User: The target is a HEPN domain-containing protein from Eubacteriales: MNFDQIYYASGQHKEHFLALVNTKKSNESGYYSAYYILTSSKEIWSLAKKHTQLEEIDFDKILGHGLVSSYKSLVLLAQHLFMASDCFDLDRALESWDQPSYSVALQAIKLRWSLSRDSSEDF

The starting binder is an antibody Fv: VH: QVQLQESGGGLVNLGGSMTLSCVASGFDFKYYGMSWVRQTPEKTLELVAAIDKKGRKKYYPDTLKGRVTISRDNAKKTLYLQMSSLNFEDTALYYCARLGPYNNIMLYWGQGTTVTVSS VL: DIELTQSPPSLPVSLGDQVSISCRSSQSLLNKKGNNLLHWYLQKPGQSPKLVIYKADDRVSGVPDRFSGSGSGTDFTLKISRVAAEDLGLYFCSQSLQPLITFGSGTKLEIK

Modelled complex:
Amino acid sequence: MNFDQIYYASGQHKEHFLALVNTKKSNESGYYSAYYILTSSKEIWSLAKKHTQLEEIDFDKILGHGLVSSYKSLVLLAQHLFMASDCFDLDRALESWDQPSYSVALQAIKLRWSLSRDSSEDF
Amino acid sequence: QVQLQESGGGLVNLGGSMTLSCVASGFDFKYYGMSWVRQTPEKTLELVAAIDKKGRKKYYPDTLKGRVTISRDNAKKTLYLQMSSLNFEDTALYYCARLGPYNNIMLYWGQGTTVTVSS
Amino acid sequence: DIELTQSPPSLPVSLGDQVSISCRSSQSLLNKKGNNLLHWYLQKPGQSPKLVIYKADDRVSGVPDRFSGSGSGTDFTLKISRVAAEDLGLYFCSQSLQPLITFGSGTKLEIK
């Protein structure tokens, strides 16, 4: 997948995501979908930045901050796409997302699906 | 912080059976594969069993198949190892280790529980 | 099963030395995403094993930069420059290309 050609919510979103992708060595689909969501807004990234390592993403600490409903639903989607968590509720998410947040969610699902089908991933 | 605590080791007679437990905390247990790795008196590390996050896929070395069973209870955040027909080669320090969500990397290990097989 | 041949079994050193540990696999550990699924663990005396290097050459957060991993396919090396007292212990390579994870036989790094 060409990361220059996908949807980004902002120029900052693209900049932070590409910087993270270019410095990390974890290239599994769940990492890409999580990093894409976590960099998608300043509000999310300012909270997530210090809880993200190349092999570990501490979703519990990120979610422990008081995120507004739409951003919380995006982070829960990131957790679901990364580790198959069962805390994501699509109906609540669709009620809370504006168009940019919805577009971020769709692109993250596409990344997770497309990259996982292009190569075998682990156990 | 991630913690894994093994228990259930001890002295067991040749030919006996035992069950080891590993209690997990500090992470969402149900989203990770888990494994048992033992360290022999010669300090050799050997995978004993592995299990996926849903408990559907289980893996054993051929030399242990038929007498070892791995299982998990996600509600209790507990991993189990059942061993039967114990022999002297089963004397070891048994570790529980968390498998990473990708590539089965063992970033977190417990402290281990010792099994000693005697006659 | 994938066999890992680790050498040497023992490495007597003086503090400050540079050392290398070799791990050779019976088959390629390169997966379809281009990752070498070969990892290095250090077990200090009285402790459980701890991951130091993963995917051949990635350091775990908090591991000093005097540790470096290299290699691809079947031949891998862990290098420690300027060995410190906290680096002493048993080193193991391990592969996770298959669900039946296997380990090298170990290398004891100790003061001569």

How does it sit on the target?

Model: All structures here are predicted, and every outcome is computed from them, not measured. Numbering is sequential along each chain; H: and L: mark the binder's heavy and light chains, and unprefixed residues are the target's.

In CDR-H3, H:Pro101 and H:Tyr102 lie against Phe82, while H:Arg98 forms a salt bridge with Glu56. CDR-H2 and CDR-H3 gather around Phe123, and H:Lys30 and H:Tyr31 of CDR-H1 engage Asp86. The light chain adds hydrogen bonds to Asn27 and salt bridges with Lys25, Glu28 and Glu121.

User: The first trial puts aspartate in place of H:Asn104, a CDR-H3 residue resting against Phe123. What happens?

Model: It ranks worse, so the starting design remains the incumbent, the best so far. The model finds no reliable placement for the variant. A negative charge may be unwelcome beside an aromatic ring in this acidic stretch of the target.

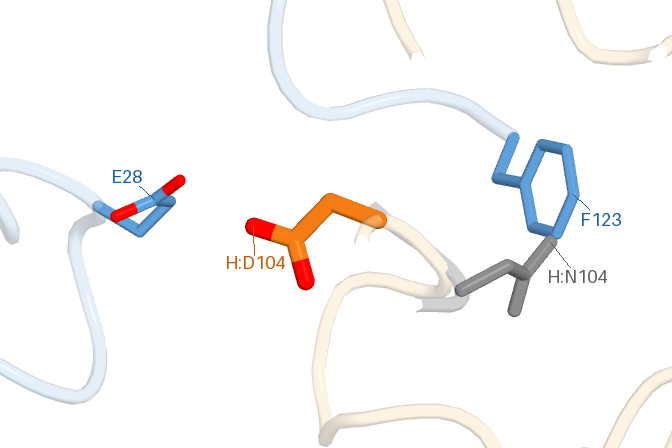
Aspartate in place of H:Asn104 near Glu28 and Phe123, with the old side chain gray, the new one orange and target residues blue. Here and below, any dashes link polar atoms that lie close in one sampled model; the description keeps to bonds found in a majority of the models.

User: What about threonine in place of L:Val60, in CDR-L2, which has no consistent target contact?

Model: The ranking is about level, and the incumbent stays. The similarly sized threonine finds no lasting partner either.

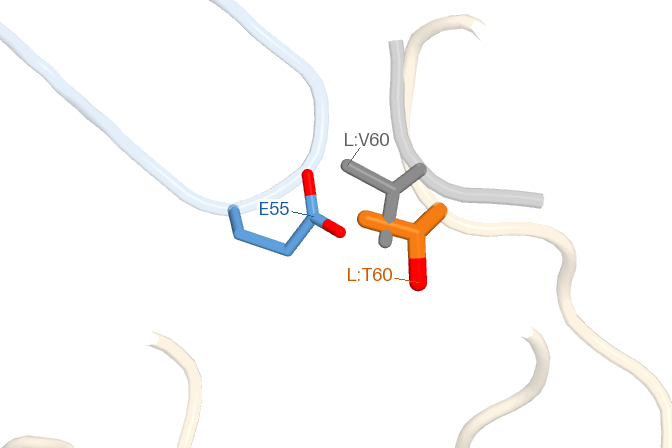
Threonine in place of L:Val60, shown with target Glu55.

User: And threonine in place of H:Asp28, in CDR-H1, also without a regular partner?

Model: This ranks better and becomes the incumbent. Threonine only grazes Asp60, so the benefit may come from removing a negative charge near that acidic residue.

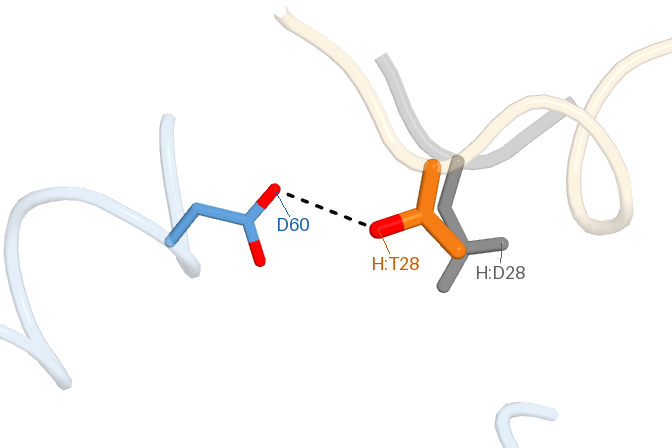
Threonine in place of H:Asp28, beside target Asp60.

User: H:Tyr102 lies against Glu28, Gly30, Tyr31, Phe82 and Glu121, and hydrogen-bonds to the backbones of Gly30 and Phe82. How does histidine fare in its place?

Model: By the model it is less likely to bind, so tyrosine stays. Histidine keeps only the contacts with target Tyr31 and Phe82, and H:Asn103 switches its hydrogen bond from Glu28 to Glu55. The smaller ring probably fills the site less completely.

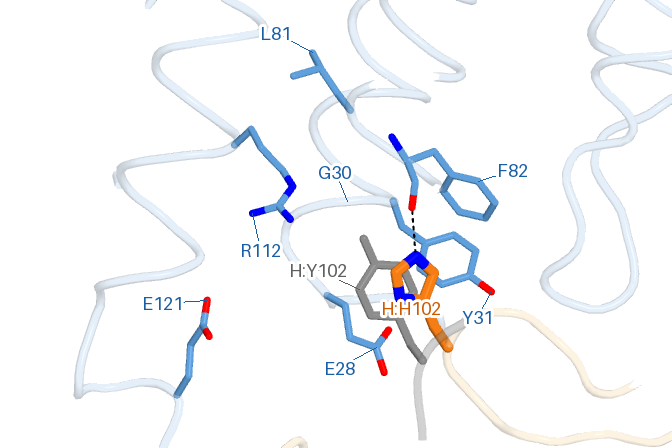
Histidine in place of H:Tyr102, with target residues including Glu28, Gly30, Tyr31 and Phe82.

User: What does methionine do in place of L:Tyr54, a framework residue leaning on Glu55?

Model: It ranks far worse and is dropped. No dependable complex emerges, which suggests that a flexible chain cannot replace the support of the flat ring.

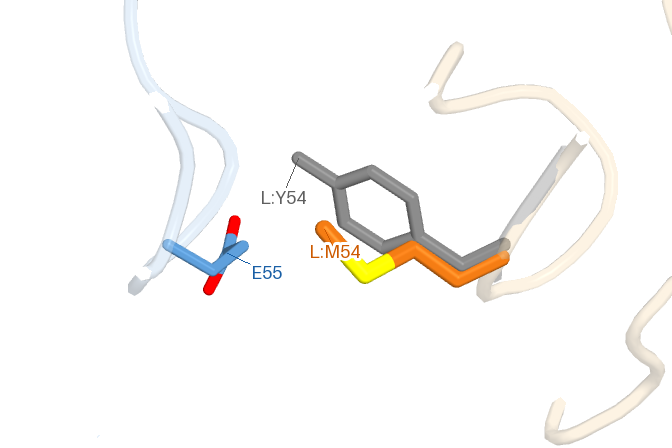
Methionine in place of L:Tyr54, overlaid on the earlier design's pose near target Glu55.

User: H:Asn103, in CDR-H3, hydrogen-bonds to Glu28. What if glycine takes its place?

Model: The two rank about the same, so the incumbent stands. Glycine loses that bond and some packing on Phe123 and Glu121 disappears, while the H:Thr28 backbone gains a bond to Asp60. The asparagine appears dispensable.

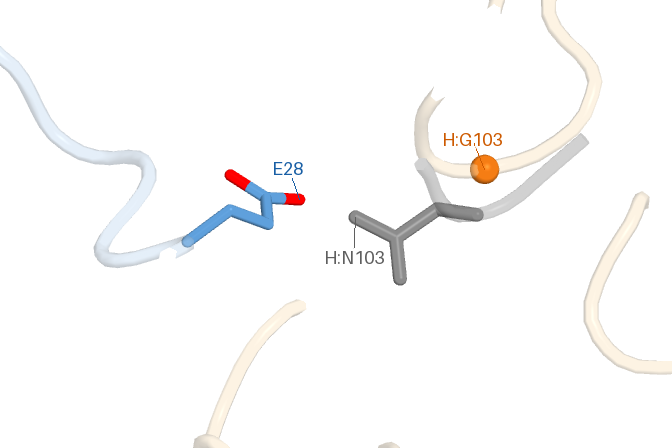
Glycine in place of H:Asn103, beside target Glu28.

User: Back at the ring against Glu55, how about leucine in place of L:Tyr54?

Model: The model makes this far less likely to bind, and tyrosine is kept. Again the binder cannot be placed with confidence. Hydrophobicity alone seems insufficient, though neither replacement separates the ring's role from the hydroxyl's.

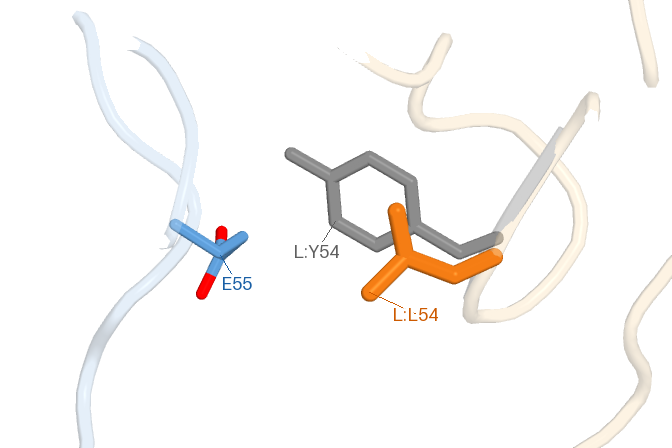
Leucine in place of L:Tyr54, overlaid on the earlier design's pose near target Glu55.

User: This trial pairs phenylalanine in place of H:Tyr102, at the Gly30 and Phe82 site, with valine in place of L:Asn35, which hydrogen-bonds to Asn27 from CDR-L1. How does it rank?

Model: Worse, and neither change is kept. Phenylalanine retains most of the packing but loses target Tyr31 and both backbone hydrogen bonds. Valine touches Asn27 without bonding to it. The lost polar contacts plausibly outweigh new ones around Leu54 to Glu56, but the cost cannot be assigned to either change alone.

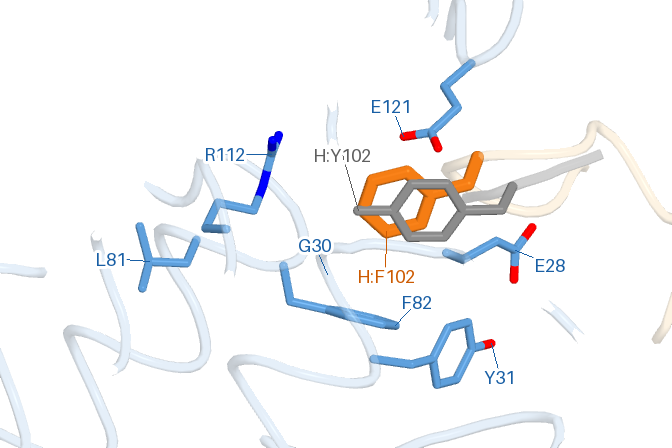
Phenylalanine in place of H:Tyr102, with target residues including Glu28, Gly30, Phe82 and Glu121.

User: What about tyrosine in place of H:Asn104, against Phe123?

Model: The variant ranks worse and is set aside. Tyrosine still meets Phe123, and H:Asn103 gains a bond to Glu55, so the contacts do not explain the decline. Together with the aspartate result, it hints that a compact, neutral residue fits here.

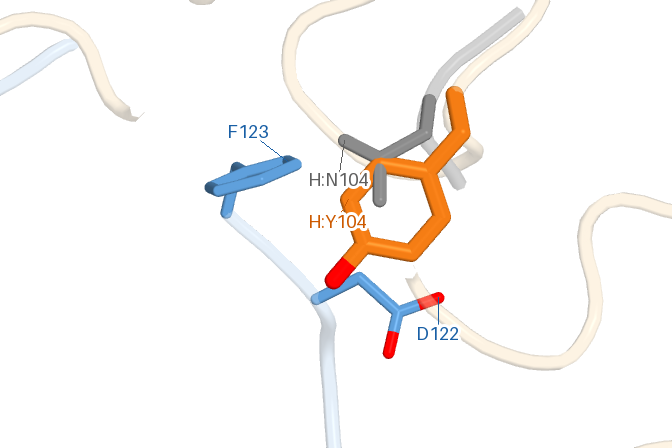
Tyrosine in place of H:Asn104, near target Asp122 and Phe123.

User: In the incumbent, H:Tyr32 of CDR-H1 rests on Met83. What follows with glutamine in its place?

Model: A far worse ranking, so tyrosine remains. The prediction settles on no trustworthy arrangement. Methionine often packs well against aromatic rings, and glutamine probably offers a poor substitute surface.

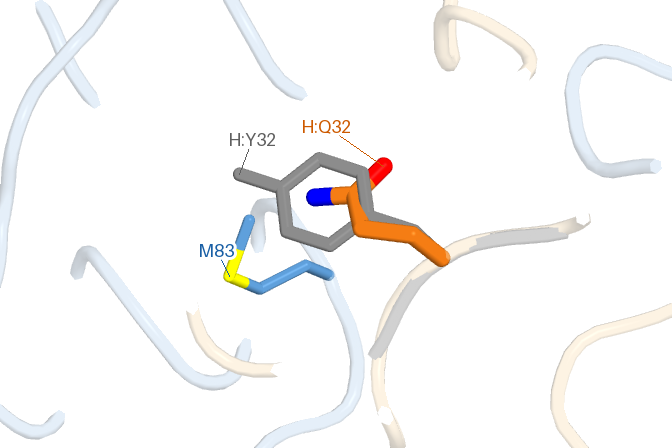
Glutamine in place of H:Tyr32, overlaid on the earlier design's pose near target Met83.

User: And asparagine in place of H:Thr28, which just brushes Asp60?

Model: It is less likely to bind, by the model, and threonine stays. Asparagine brushes Asp60 too, while L:Lys55 loses a bond to the Lys25 backbone. The local contacts offer little explanation, but being neutral is apparently not enough.

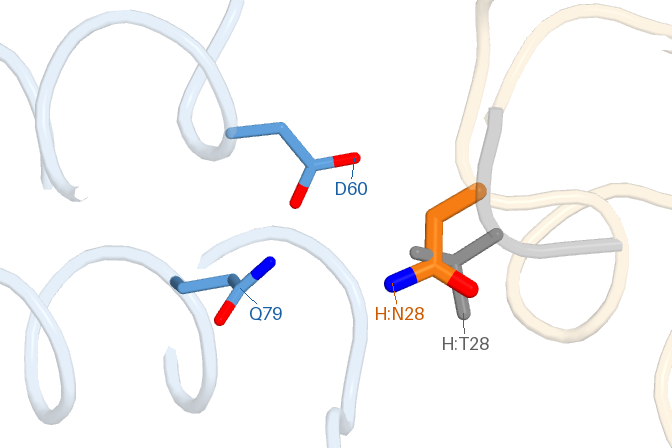
Asparagine in place of H:Thr28, with target Asp60 and Gln79.

User: Now comes leucine in place of H:Gly100, a CDR-H3 residue with no stable contact, plus threonine in place of L:Val60, which now grazes Leu54. What is the result?

Model: The pair ranks better, and both enter the incumbent. Leucine lies against Glu55 and Glu56, while threonine lightly touches Glu55. H:Tyr102 gains a bond to the Leu81 backbone and leaves Glu121, and H:Asn103 loses its bond to Glu28. Threonine alone made little difference earlier, so leucine filling unused space is the likelier cause, although it is not tested alone.

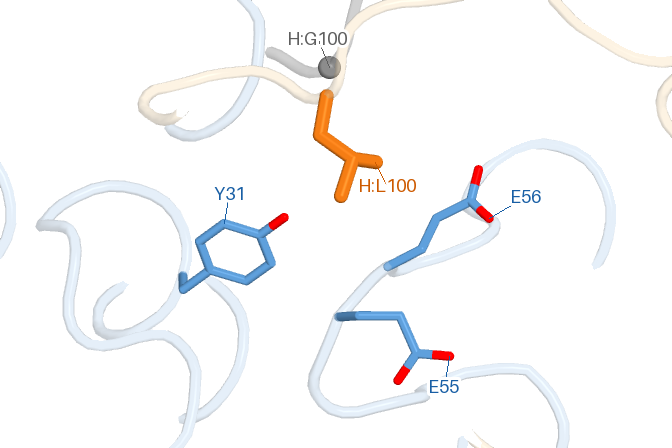
Leucine in place of H:Gly100, with target Tyr31, Glu55 and Glu56.

User: H:Asn103 now only skims target Glu28 and Tyr31. How does serine do in its place?

Model: By the model it is more likely to bind, making it the new incumbent. Serine itself just reaches Glu55. L:Lys55 gives up its Glu28 salt bridge and settles against Lys25 and Glu55, L:Asn35 gains a bond to the Lys25 backbone, and the Leu81 bond disappears. A smaller residue may let the neighbouring loops seat better; glycine gave no such gain, but that was before H:Leu100 arrived.

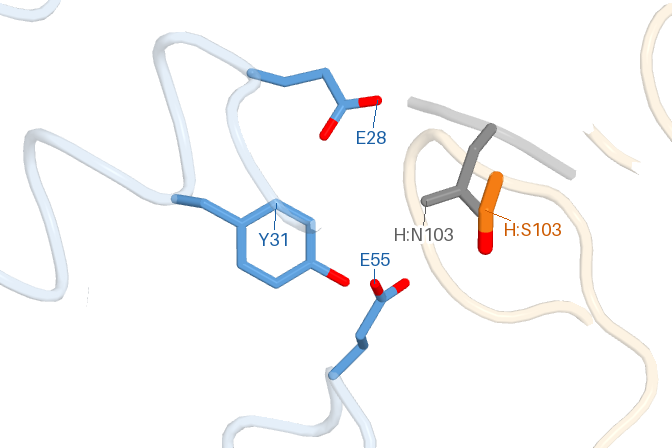
Serine in place of H:Asn103, with target Glu28, Tyr31 and Glu55.

User: What about glutamine in place of H:Tyr59, which meets Phe123 from CDR-H2?

Model: The ranking hardly moves, and the incumbent is retained. Glutamine has no persistent target contact, so this particular aromatic pairing seems to contribute little.

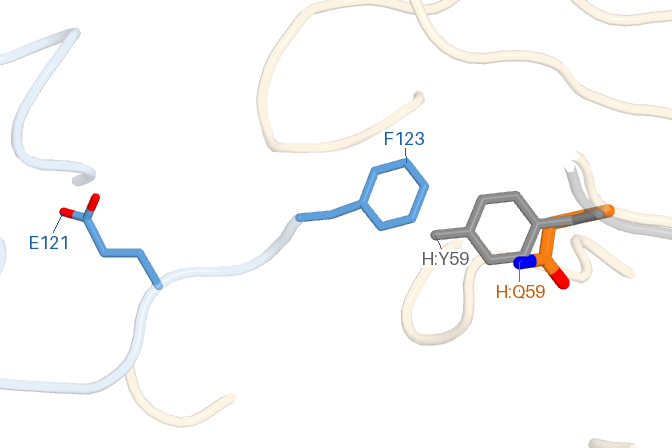
Glutamine in place of H:Tyr59, near target Glu121 and Phe123.

User: H:Thr28 now hydrogen-bonds to Asp60 through both backbone and side chain. How does asparagine fare in its place in this setting?

Model: It ranks worse again and is discarded. Both bonds give way to a glancing touch. Threonine's short, branched side chain may position the loop and its hydroxyl better for Asp60.

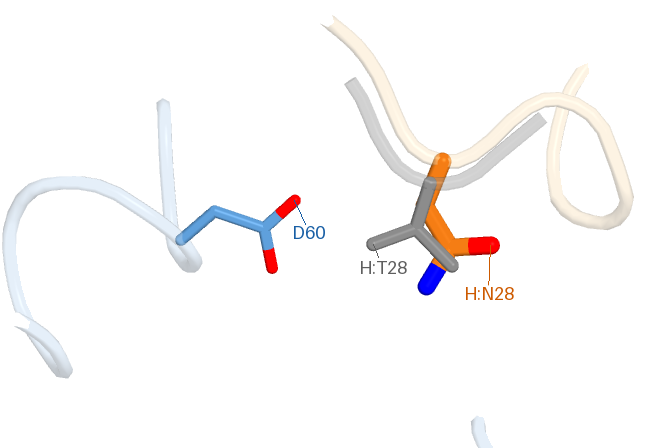
Asparagine in place of H:Thr28, beside target Asp60.

User: Consider glycine in place of H:Asp52, against Phe123 in CDR-H2, with arginine in place of H:Leu107, which skims Glu56 from CDR-H3. What happens?

Model: The model rates this less likely to bind, so neither is carried forward. Glycine scarcely reaches Phe123, arginine forms no salt bridge with Glu56, and L:Thr60 loses its packing against Leu54. Lost packing without a new charge pair may explain it, though the two changes are not separated.

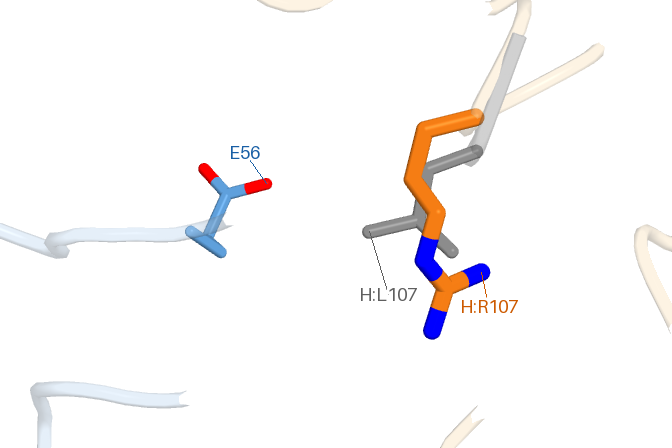
Arginine in place of H:Leu107, near target Glu56.

User: And valine in place of H:Ile51, a CDR-H2 residue at the fringe of Phe123?

Model: It ranks about even, leaving the incumbent in place. Valine keeps the same faint contact. L:Asp58 comes near the like-charged Glu55, with no evident cost.

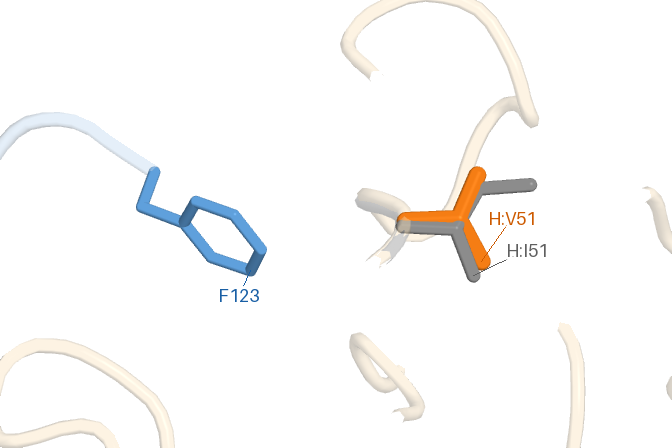
Valine in place of H:Ile51, near target Phe123.

User: Which design is best overall?

Model: It is this one: VH: QVQLQESGGGLVNLGGSMTLSCVASGFTFKYYGMSWVRQTPEKTLELVAAIDKKGRKKYYPDTLKGRVTISRDNAKKTLYLQMSSLNFEDTALYYCARLLPYSNIMLYWGQGTTVTVSS VL: DIELTQSPPSLPVSLGDQVSISCRSSQSLLNKKGNNLLHWYLQKPGQSPKLVIYKADDRTSGVPDRFSGSGSGTDFTLKISRVAAEDLGLYFCSQSLQPLITFGSGTKLEIK

It carries H:Thr28, H:Leu100, H:Ser103 and L:Thr60, ranks far better than the start, and has a confidently predicted interface.

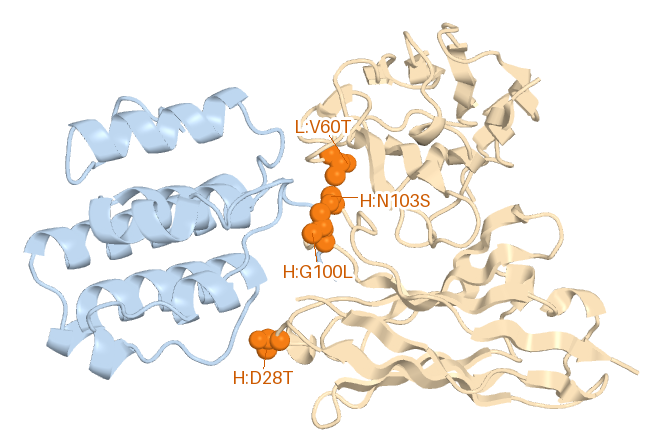
The whole final complex, with the target pale blue, the binder pale orange and side chains that differ from the start as orange spheres.

User: What does this target want from a binder?

Model: The predictions favor three tyrosines: H:Tyr32 on Met83, L:Tyr54 on Leu54 and Glu55, and H:Tyr102 at the Gly30 and Phe82 site. They also favor threonine at H:28 facing Asp60 and compact, neutral asparagine at H:104 against Phe123. Leucine at H:100 probably supplies useful packing on Glu56, with a small serine suiting H:103 alongside it.

Salt bridges from H:Lys30 to Asp86, H:Arg98 to Glu56, and L:Asp57 and L:Asp58 to Lys25 appear in both the starting and final models, though no trial changes those residues. H:Tyr59 and H:Ile51 tolerate the replacements tried.

The predictions argue against trading the rings at H:32 or L:54 for flexible or aliphatic chains, shrinking the ring at H:102, enlarging H:104, or putting aspartate at H:28 or H:104, where the nearby target surface is already acidic.